Mutating a nanobody against a DUF5678 domain

A tryptophan on one of the target's helices is the landmark of this site, and next to it runs a strand that mixes aliphatic and acidic side chains. The target is a DUF5678 domain-containing protein from Chloroflexota, possibly just one domain of it, and the binder is a 112-residue nanobody.

Target sequence: MEKQVTLTVPDKLYKRAQRIAKMRRQNVADILLDAIVLDEEENRDAKQTAVDREEAAWLRLHPWLWEHYPGQYVAIYGGELIDHDNDQITLYERIRKRYPNEFVWIAQVKAAPLEEYVIRSPRLVEDF

Starting nanobody: EVQLVESGGGLVQAGGSLRLSCVASGITSNVKPNAWYRQPPGNERDWVATILPLSEDYADSVKGRFTVSRDNAKNTLYLQMNSLEPEDTATYYCWDIQRQIWGQGTLVTVSS

The predicted pose of the binder on its target:
């Protein structure tokens, strides 16, 4: 049996939901319900969601990191650069002390952010 | 319409000190200035200092003379500049590394 609930929403939230509803050809109520369902899924997968957030931040920040900290190790948490060090172990120790129960993205700043994604093109294959 | 606004620039004699401030204005609370750059007249913008939650970094030319700091409660970035030299003359900009938002700039002139 469905329950009926009446909500008062802030104008900014309503207008955002209205724009999304127009794009998806849905009504505003469906957009708001979908947001609740997505939030429940994110809570179950919070660790994986954190990994995805930090990876996105790493990729966005990488050009700046390459310019300022080439070859160093960096730590990203909450989508933000929080620390760096030339020594990976020293960085890990600071991060574990400050963020003992959190996922923190730690990676070495190399010329390419994702080395395992070397894509072969017809020109590159011919050059090999 | 988020803005980073620097203040504290001005004219100072060599050997003097200045303290620059940078505040975020606007609706969003996620903007956090964390770096200083400077642009000397007729030159490119150069990095000066960065402050992160667990580290601080300085360009070699300012180490020991400049100190970056943050007041997280006020969301304000500071640059304390001591022992100023004529070569420190520049427009100083604050920067949010993560959101890639520049401040408006404040002019510092160091006379001999």

All structures here are computed, and each effect comes from comparing predicted interfaces, with nothing measured. Numbering is sequential along each chain and follows no antibody scheme.

At the start, the nanobody's CDR2 lies along target strand residues Leu81 to His84, while CDR3 meets the helix carrying Arg60, Leu61 and Trp64. Framework residues Tyr37 and Trp47 cover target Trp64 and His68. Mutations are always in the nanobody, and each candidate is built on and compared with the template, meaning the best design so far.

1. S55A removes a hydroxyl from CDR2, where Ser55 only grazes target Ile82, Asp83 and His84. The mutation is predicted to boost binding, and Ala55 enters the template. Its contacts are just as faint as serine's, so they do not explain the gain, though shedding an unpaired polar group may help.

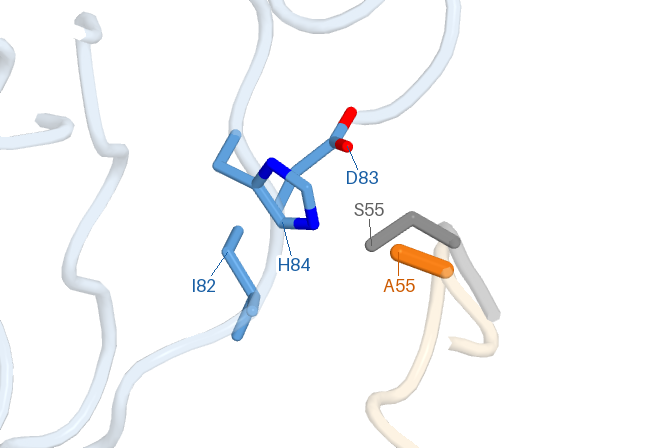
S55A beside target Ile82, Asp83 and His84, with the old side chain gray, the new one orange and target residues blue. Only one of the repeated predictions is pictured each time, with dashes for its possible hydrogen bonds; some don't hold up in repeat predictions, and the text doesn't count them.

2. D57N, W95F, Q98R and Q100D come together. In CDR2, Asp57 hydrogen-bonds to target Tyr69 and His84. In CDR3, Gln98 rests on target Leu61 and Glu80 and bonds through its backbone to Arg60, while Trp95 and Gln100 brush target Trp64 and Arg60 respectively. The candidate ranks far lower. It has no reliable placement, so new contacts cannot be read. Neutralizing Asp57 or putting an arginine near target Arg60 could be responsible.

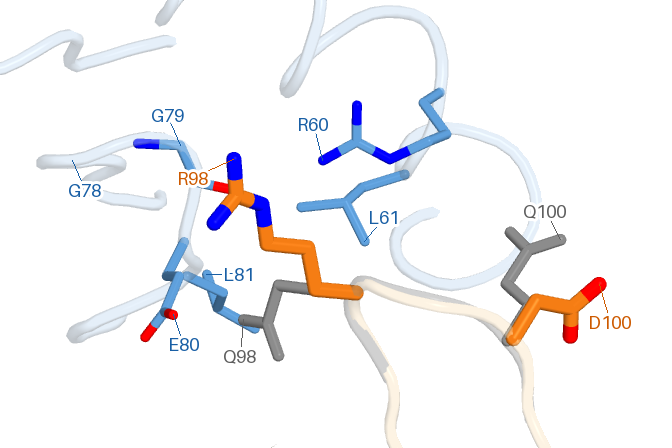
Q98R and Q100D overlaid on the template's pose near target Arg60, Leu61 and Glu80.

3. K32R changes the CDR1 lysine paired with target Glu80, and L52G, P53T and L54I rewrite CDR2. Leu52 covers target Leu81 and Ile82, and Pro53 also touches Ile82. Leu54 shares a backbone hydrogen bond with Ile82 and leans on target Asp83 and Arg98. Predicted binding diminishes sharply, with no dependable docking. Adding glycine while removing proline may loosen the loop as well as strip away hydrophobic surface.

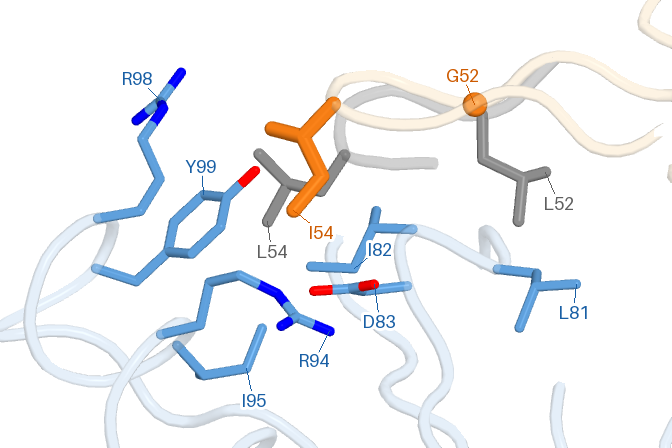
L52G and L54I overlaid on the template's pose by target Leu81, Ile82, Asp83 and Arg98.

4. P53Y and A55Y put aromatic rings at two small positions facing target Ile82. With them, I97M and Q98M replace the CDR3 residues lying against target Trp64 and Leu61 respectively. The result ranks much lower, and the complex is too uncertain to interpret. Crowding along the strand is possible, but the methionines cannot be ruled out.

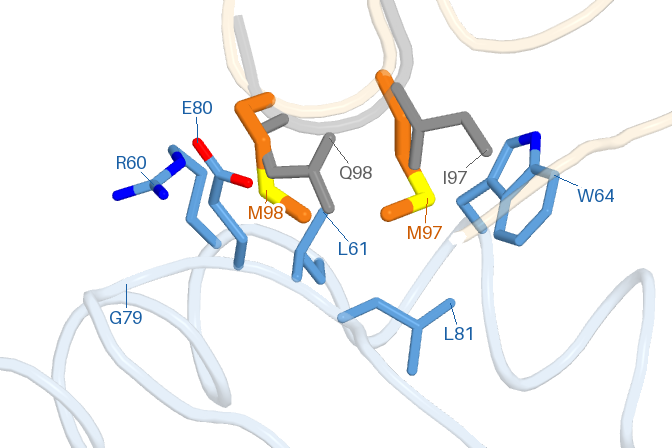
I97M and Q98M overlaid on the template's pose near target Leu61, Trp64 and Glu80.

5. K32R, L52I, L54N and W95V alter the lysine paired with target Glu80, both leucines on the target strand, and the tryptophan skimming target Trp64. This set is predicted to diminish binding. Ile52 still covers the strand, and Asn54 keeps the backbone bond while adding hydrogen bonds to target Ile82, Arg98 and Tyr99. Nanobody Thr50 now reaches target Trp64. However, Arg32 and Val95 make no lasting contact, and Tyr37 loses its bond to target His68. The new polar contacts apparently fail to repay those losses.

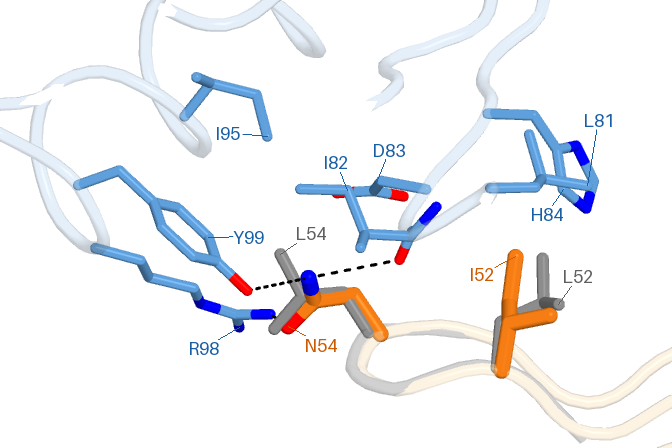
L52I and L54N with target Leu81, Ile82, Asp83, Arg98 and Tyr99.

6. I97Y swaps the aliphatic side chain against target Trp64 for an aromatic one. On its own, it sends the candidate far down the ranking and leaves no credible binding mode. Stacking with tryptophan might seem attractive, but the space is probably too tight for tyrosine's rigid ring and hydroxyl.

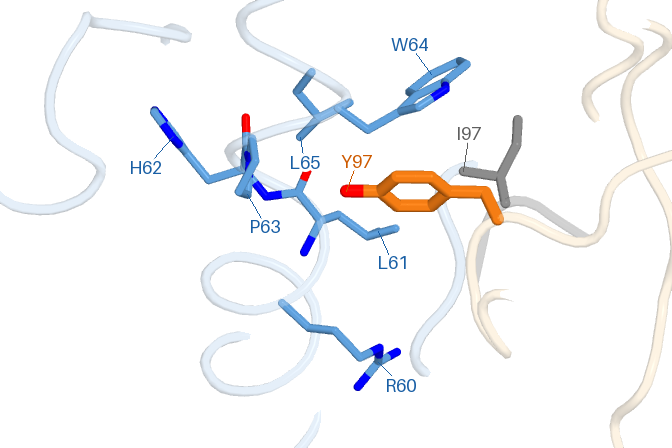
I97Y overlaid on the template's pose beside target Arg60, Leu61 and Trp64.

7. V31N, P53V, Q98A and R99L span all three loops. Val31 has no regular partner, Pro53 touches target Ile82, Gln98 lies on target Leu61 and Glu80, and Arg99 forms a salt bridge with Glu80. The combination ranks lower. Asn31 stays free and Val53 keeps the proline's contact. Ala98 retains only the backbone bond to target Arg60, and Leu99 has no partner. Losing the charge pair is a plausible cost, though it is not tested separately.

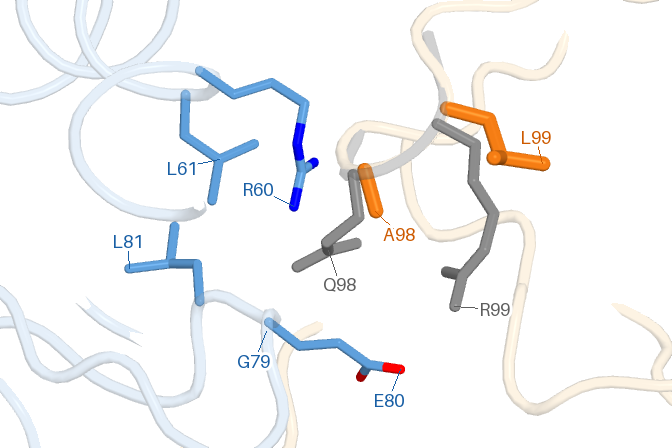
Q98A and R99L near target Arg60, Leu61 and Glu80.

8. L52V, P53A, L54K and D57Q all fall in CDR2, replacing the packing along target Leu81 to Asp83 and the carboxylate bonded to target Tyr69 and His84. A large drop in binding is predicted, and no convincing complex emerges. Smaller side chains may cover the strand poorly, and Lys54 would bring positive charge close to target Arg98.

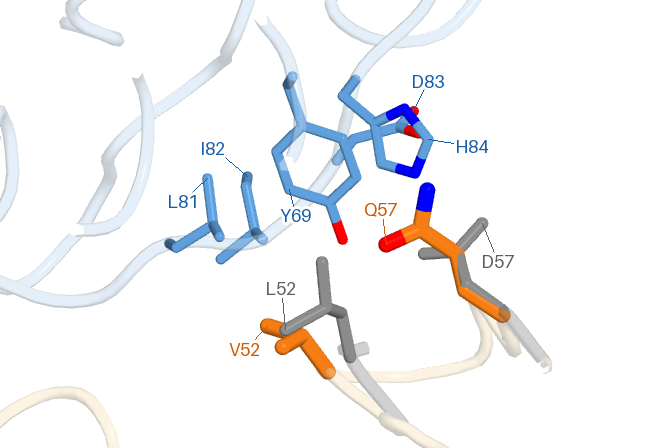
L52V and D57Q overlaid on the template's pose by target Tyr69, Leu81, Ile82 and His84.

9. K32Y and R99H replace both basic partners of target Glu80. They come with L52I, over target Leu81 and Ile82, and D57R, at the contact with target Tyr69 and His84. This candidate ranks far below the template, with its orientation unresolved. Ile52 is compatible with docking in candidate 5, so suspicion falls more on the charge changes.

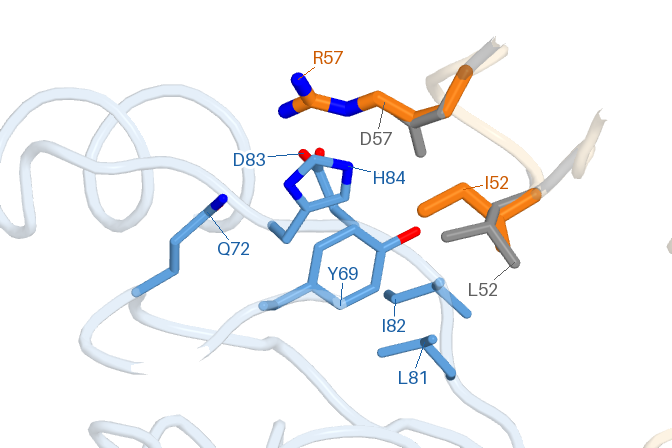
L52I and D57R overlaid on the template's pose near target Tyr69, Leu81, Ile82 and His84.

10. K32R, L54A, D57N and I97F change residues that touch, in that order, target Glu80, the Ile82 and Arg98 patch, His84 and Trp64. Together they are predicted to diminish binding greatly, and no placement can be trusted. Phe97 may crowd the site as tyrosine seems to, although the shortened Ala54 and neutral Asn57 are also suspects.

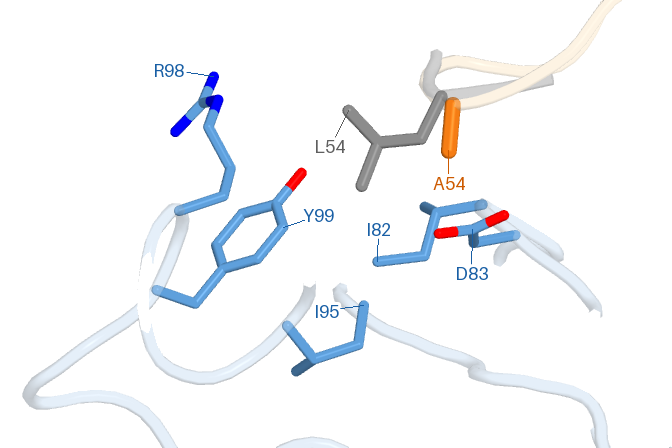
L54A overlaid on the template's pose beside target Ile82, Asp83 and Arg98.

11. L54K and A55H alter CDR2 along target Ile82 and Asp83, while I97Y and R99L replace the CDR3 partners of target Trp64 and Glu80. The ranking falls steeply, with no well-defined complex. Tyr97 does that alone in candidate 6, so little can be learned about the other mutations.

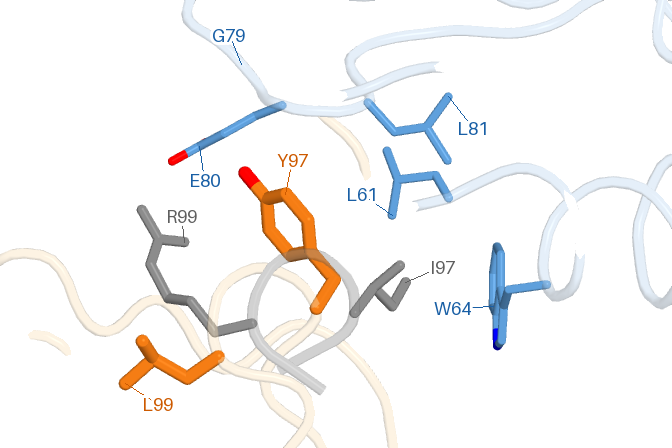
I97Y and R99L overlaid on the template's pose near target Leu61, Trp64 and Glu80.

12. A55T, Q98F, R99N and Q100W replace the alanine skimming the target strand, the glutamine on target Leu61 and Glu80, the arginine paired with Glu80, and the glutamine near target Arg60. Predicted binding is much diminished, although the nanobody still docks. Phe98 lies against target Arg60 without the backbone bond, Asn99 finds no partner, and Thr55 and Trp100 make only glancing contact. The added bulk seems a poor trade for the lost polar interactions.

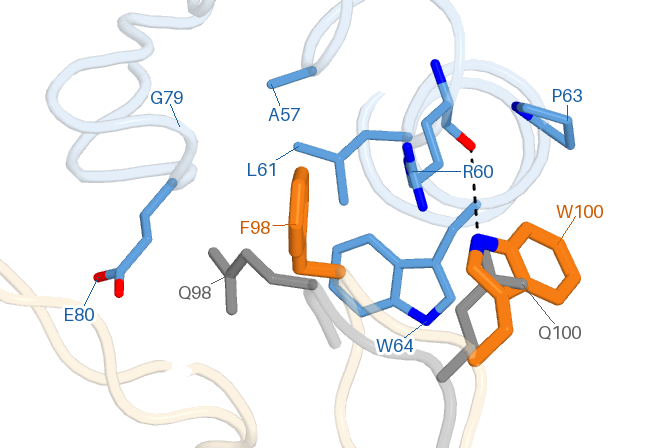
Q98F and Q100W with target Arg60, Leu61, Pro63 and Trp64.

13. I97L moves the branch point of the side chain resting on target Trp64. The ranking is essentially unchanged, and the template keeps isoleucine. Leu97 reaches target Leu61 and Leu81 as well as Trp64, but Tyr37 loses its bond to target His68 and Arg99 its salt bridge to target Glu80. These effects may cancel.

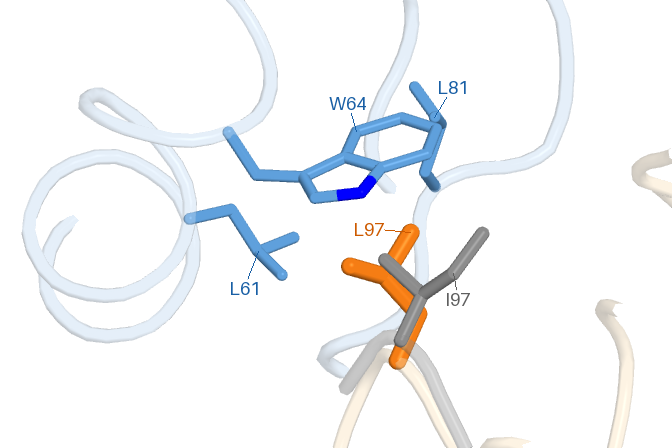
I97L among target Leu61, Trp64 and Leu81.

14. V31N, P53E, I97L and Q98A change the unengaged valine, the proline on target Ile82, and the CDR3 pair on target Trp64, Leu61 and Glu80. This candidate ranks higher and becomes the template. Glu53 still touches target Ile82, and adds a salt bridge to target Arg98 and a hydrogen bond to target Tyr99. Leu97 spreads across target Leu61, Trp64 and Leu81, Ala98 keeps the backbone bond, and Asn31 stays free. Tyr37 again lets go of target His68. The new charge pair is an appealing explanation, but no candidate isolates it.

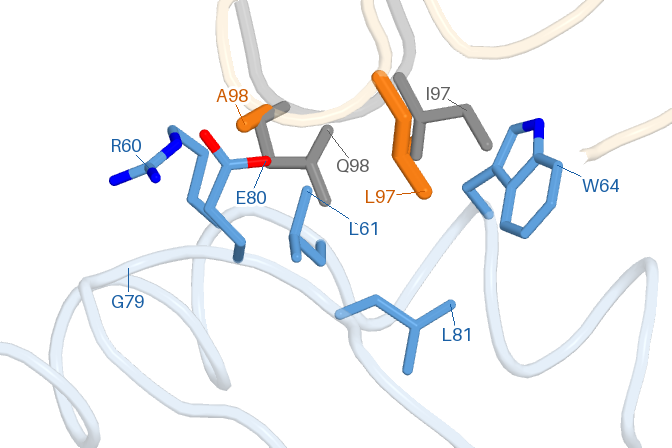
I97L and Q98A near target Arg60, Leu61, Trp64 and Leu81.

15. P33A replaces a CDR1 proline that makes no persistent target contact. Predicted binding stays about level, so the template is unchanged. Ala33 forms a backbone hydrogen bond to target Glu80, plausibly using the amide hydrogen that proline lacks. Extra loop flexibility may offset that bond.

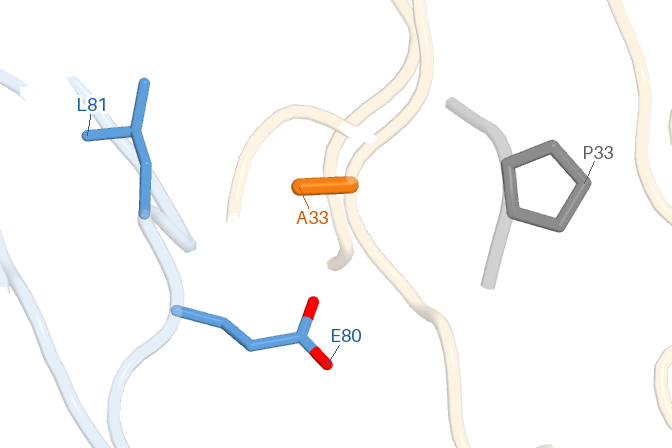
P33A by target Glu80 and Leu81, with the Pro33 nanobody overlaid on the candidate's pose.

16. N30E, P33A and N34L in CDR1 are combined with E56I in CDR2. Of the old residues, only Asn30 reaches the target, lightly touching Glu80. The set is predicted to boost binding and is carried forward. Ala33 bonds to target Glu80 and rests on Leu81, and Thr50 meets target Trp64. Meanwhile Leu97 loses target Leu61 and Leu81, and Asp57 packs less against target His84. Glu30, Leu34 and Ile56 have no stable partners, and P33A alone is neutral. The contacts leave the gain largely unexplained, though loop shape may contribute.

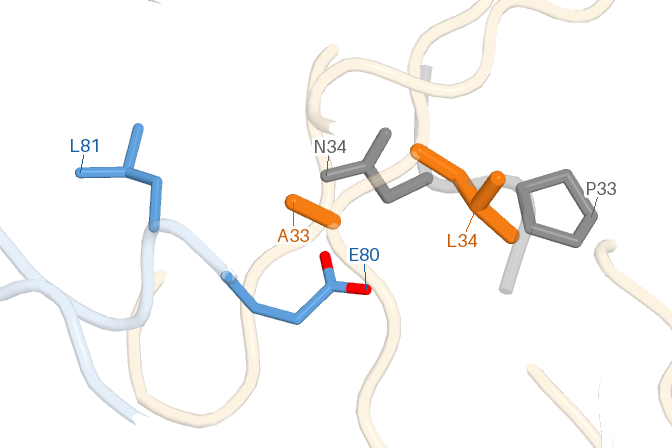
P33A and N34L near target Glu80 and Leu81, with the earlier nanobody overlaid on the candidate's pose.

Candidate 16 is the best design overall, ranking far above the start with a confidently predicted interface. It carries N30E, V31N, P33A, N34L, P53E, S55A, E56I, I97L and Q98A.

Final nanobody: EVQLVESGGGLVQAGGSLRLSCVASGITSENKALAWYRQPPGNERDWVATILELAIDYADSVKGRFTVSRDNAKNTLYLQMNSLEPEDTATYYCWDLARQIWGQGTLVTVSS

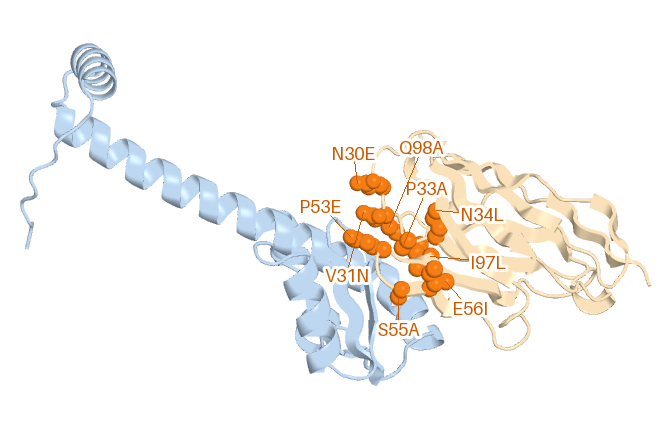
The whole final complex, with the target pale blue, the nanobody pale orange and side chains that differ from the start as orange spheres.

Along the target strand, the predictions favor aliphatic cover from nanobody Leu52 and Leu54, with the backbone of 54 bonded to target Ile82 and a small alanine at 55. Acidic side chains suit the flanks, with Glu53 facing target Arg98 and Tyr99, and Asp57 facing target Tyr69 and His84. Target Trp64 is best served by leucine or isoleucine at 97, supported by nanobody Tyr37 and Thr50, while Trp47 covers target His68. Alanine at 98 is enough to keep the backbone bond to target Arg60.

Target Glu80 pairs with nanobody Arg99 and the backbone of Ala33. In the final model Lys32 no longer bridges to it, and nanobody Asp96 sits close enough for possible repulsion. The clearest thing to avoid is tyrosine at 97. The predictions also disfavor replacing Asp57 or Arg99 and putting large side chains such as phenylalanine or arginine at 98, though that evidence comes only from combined mutations.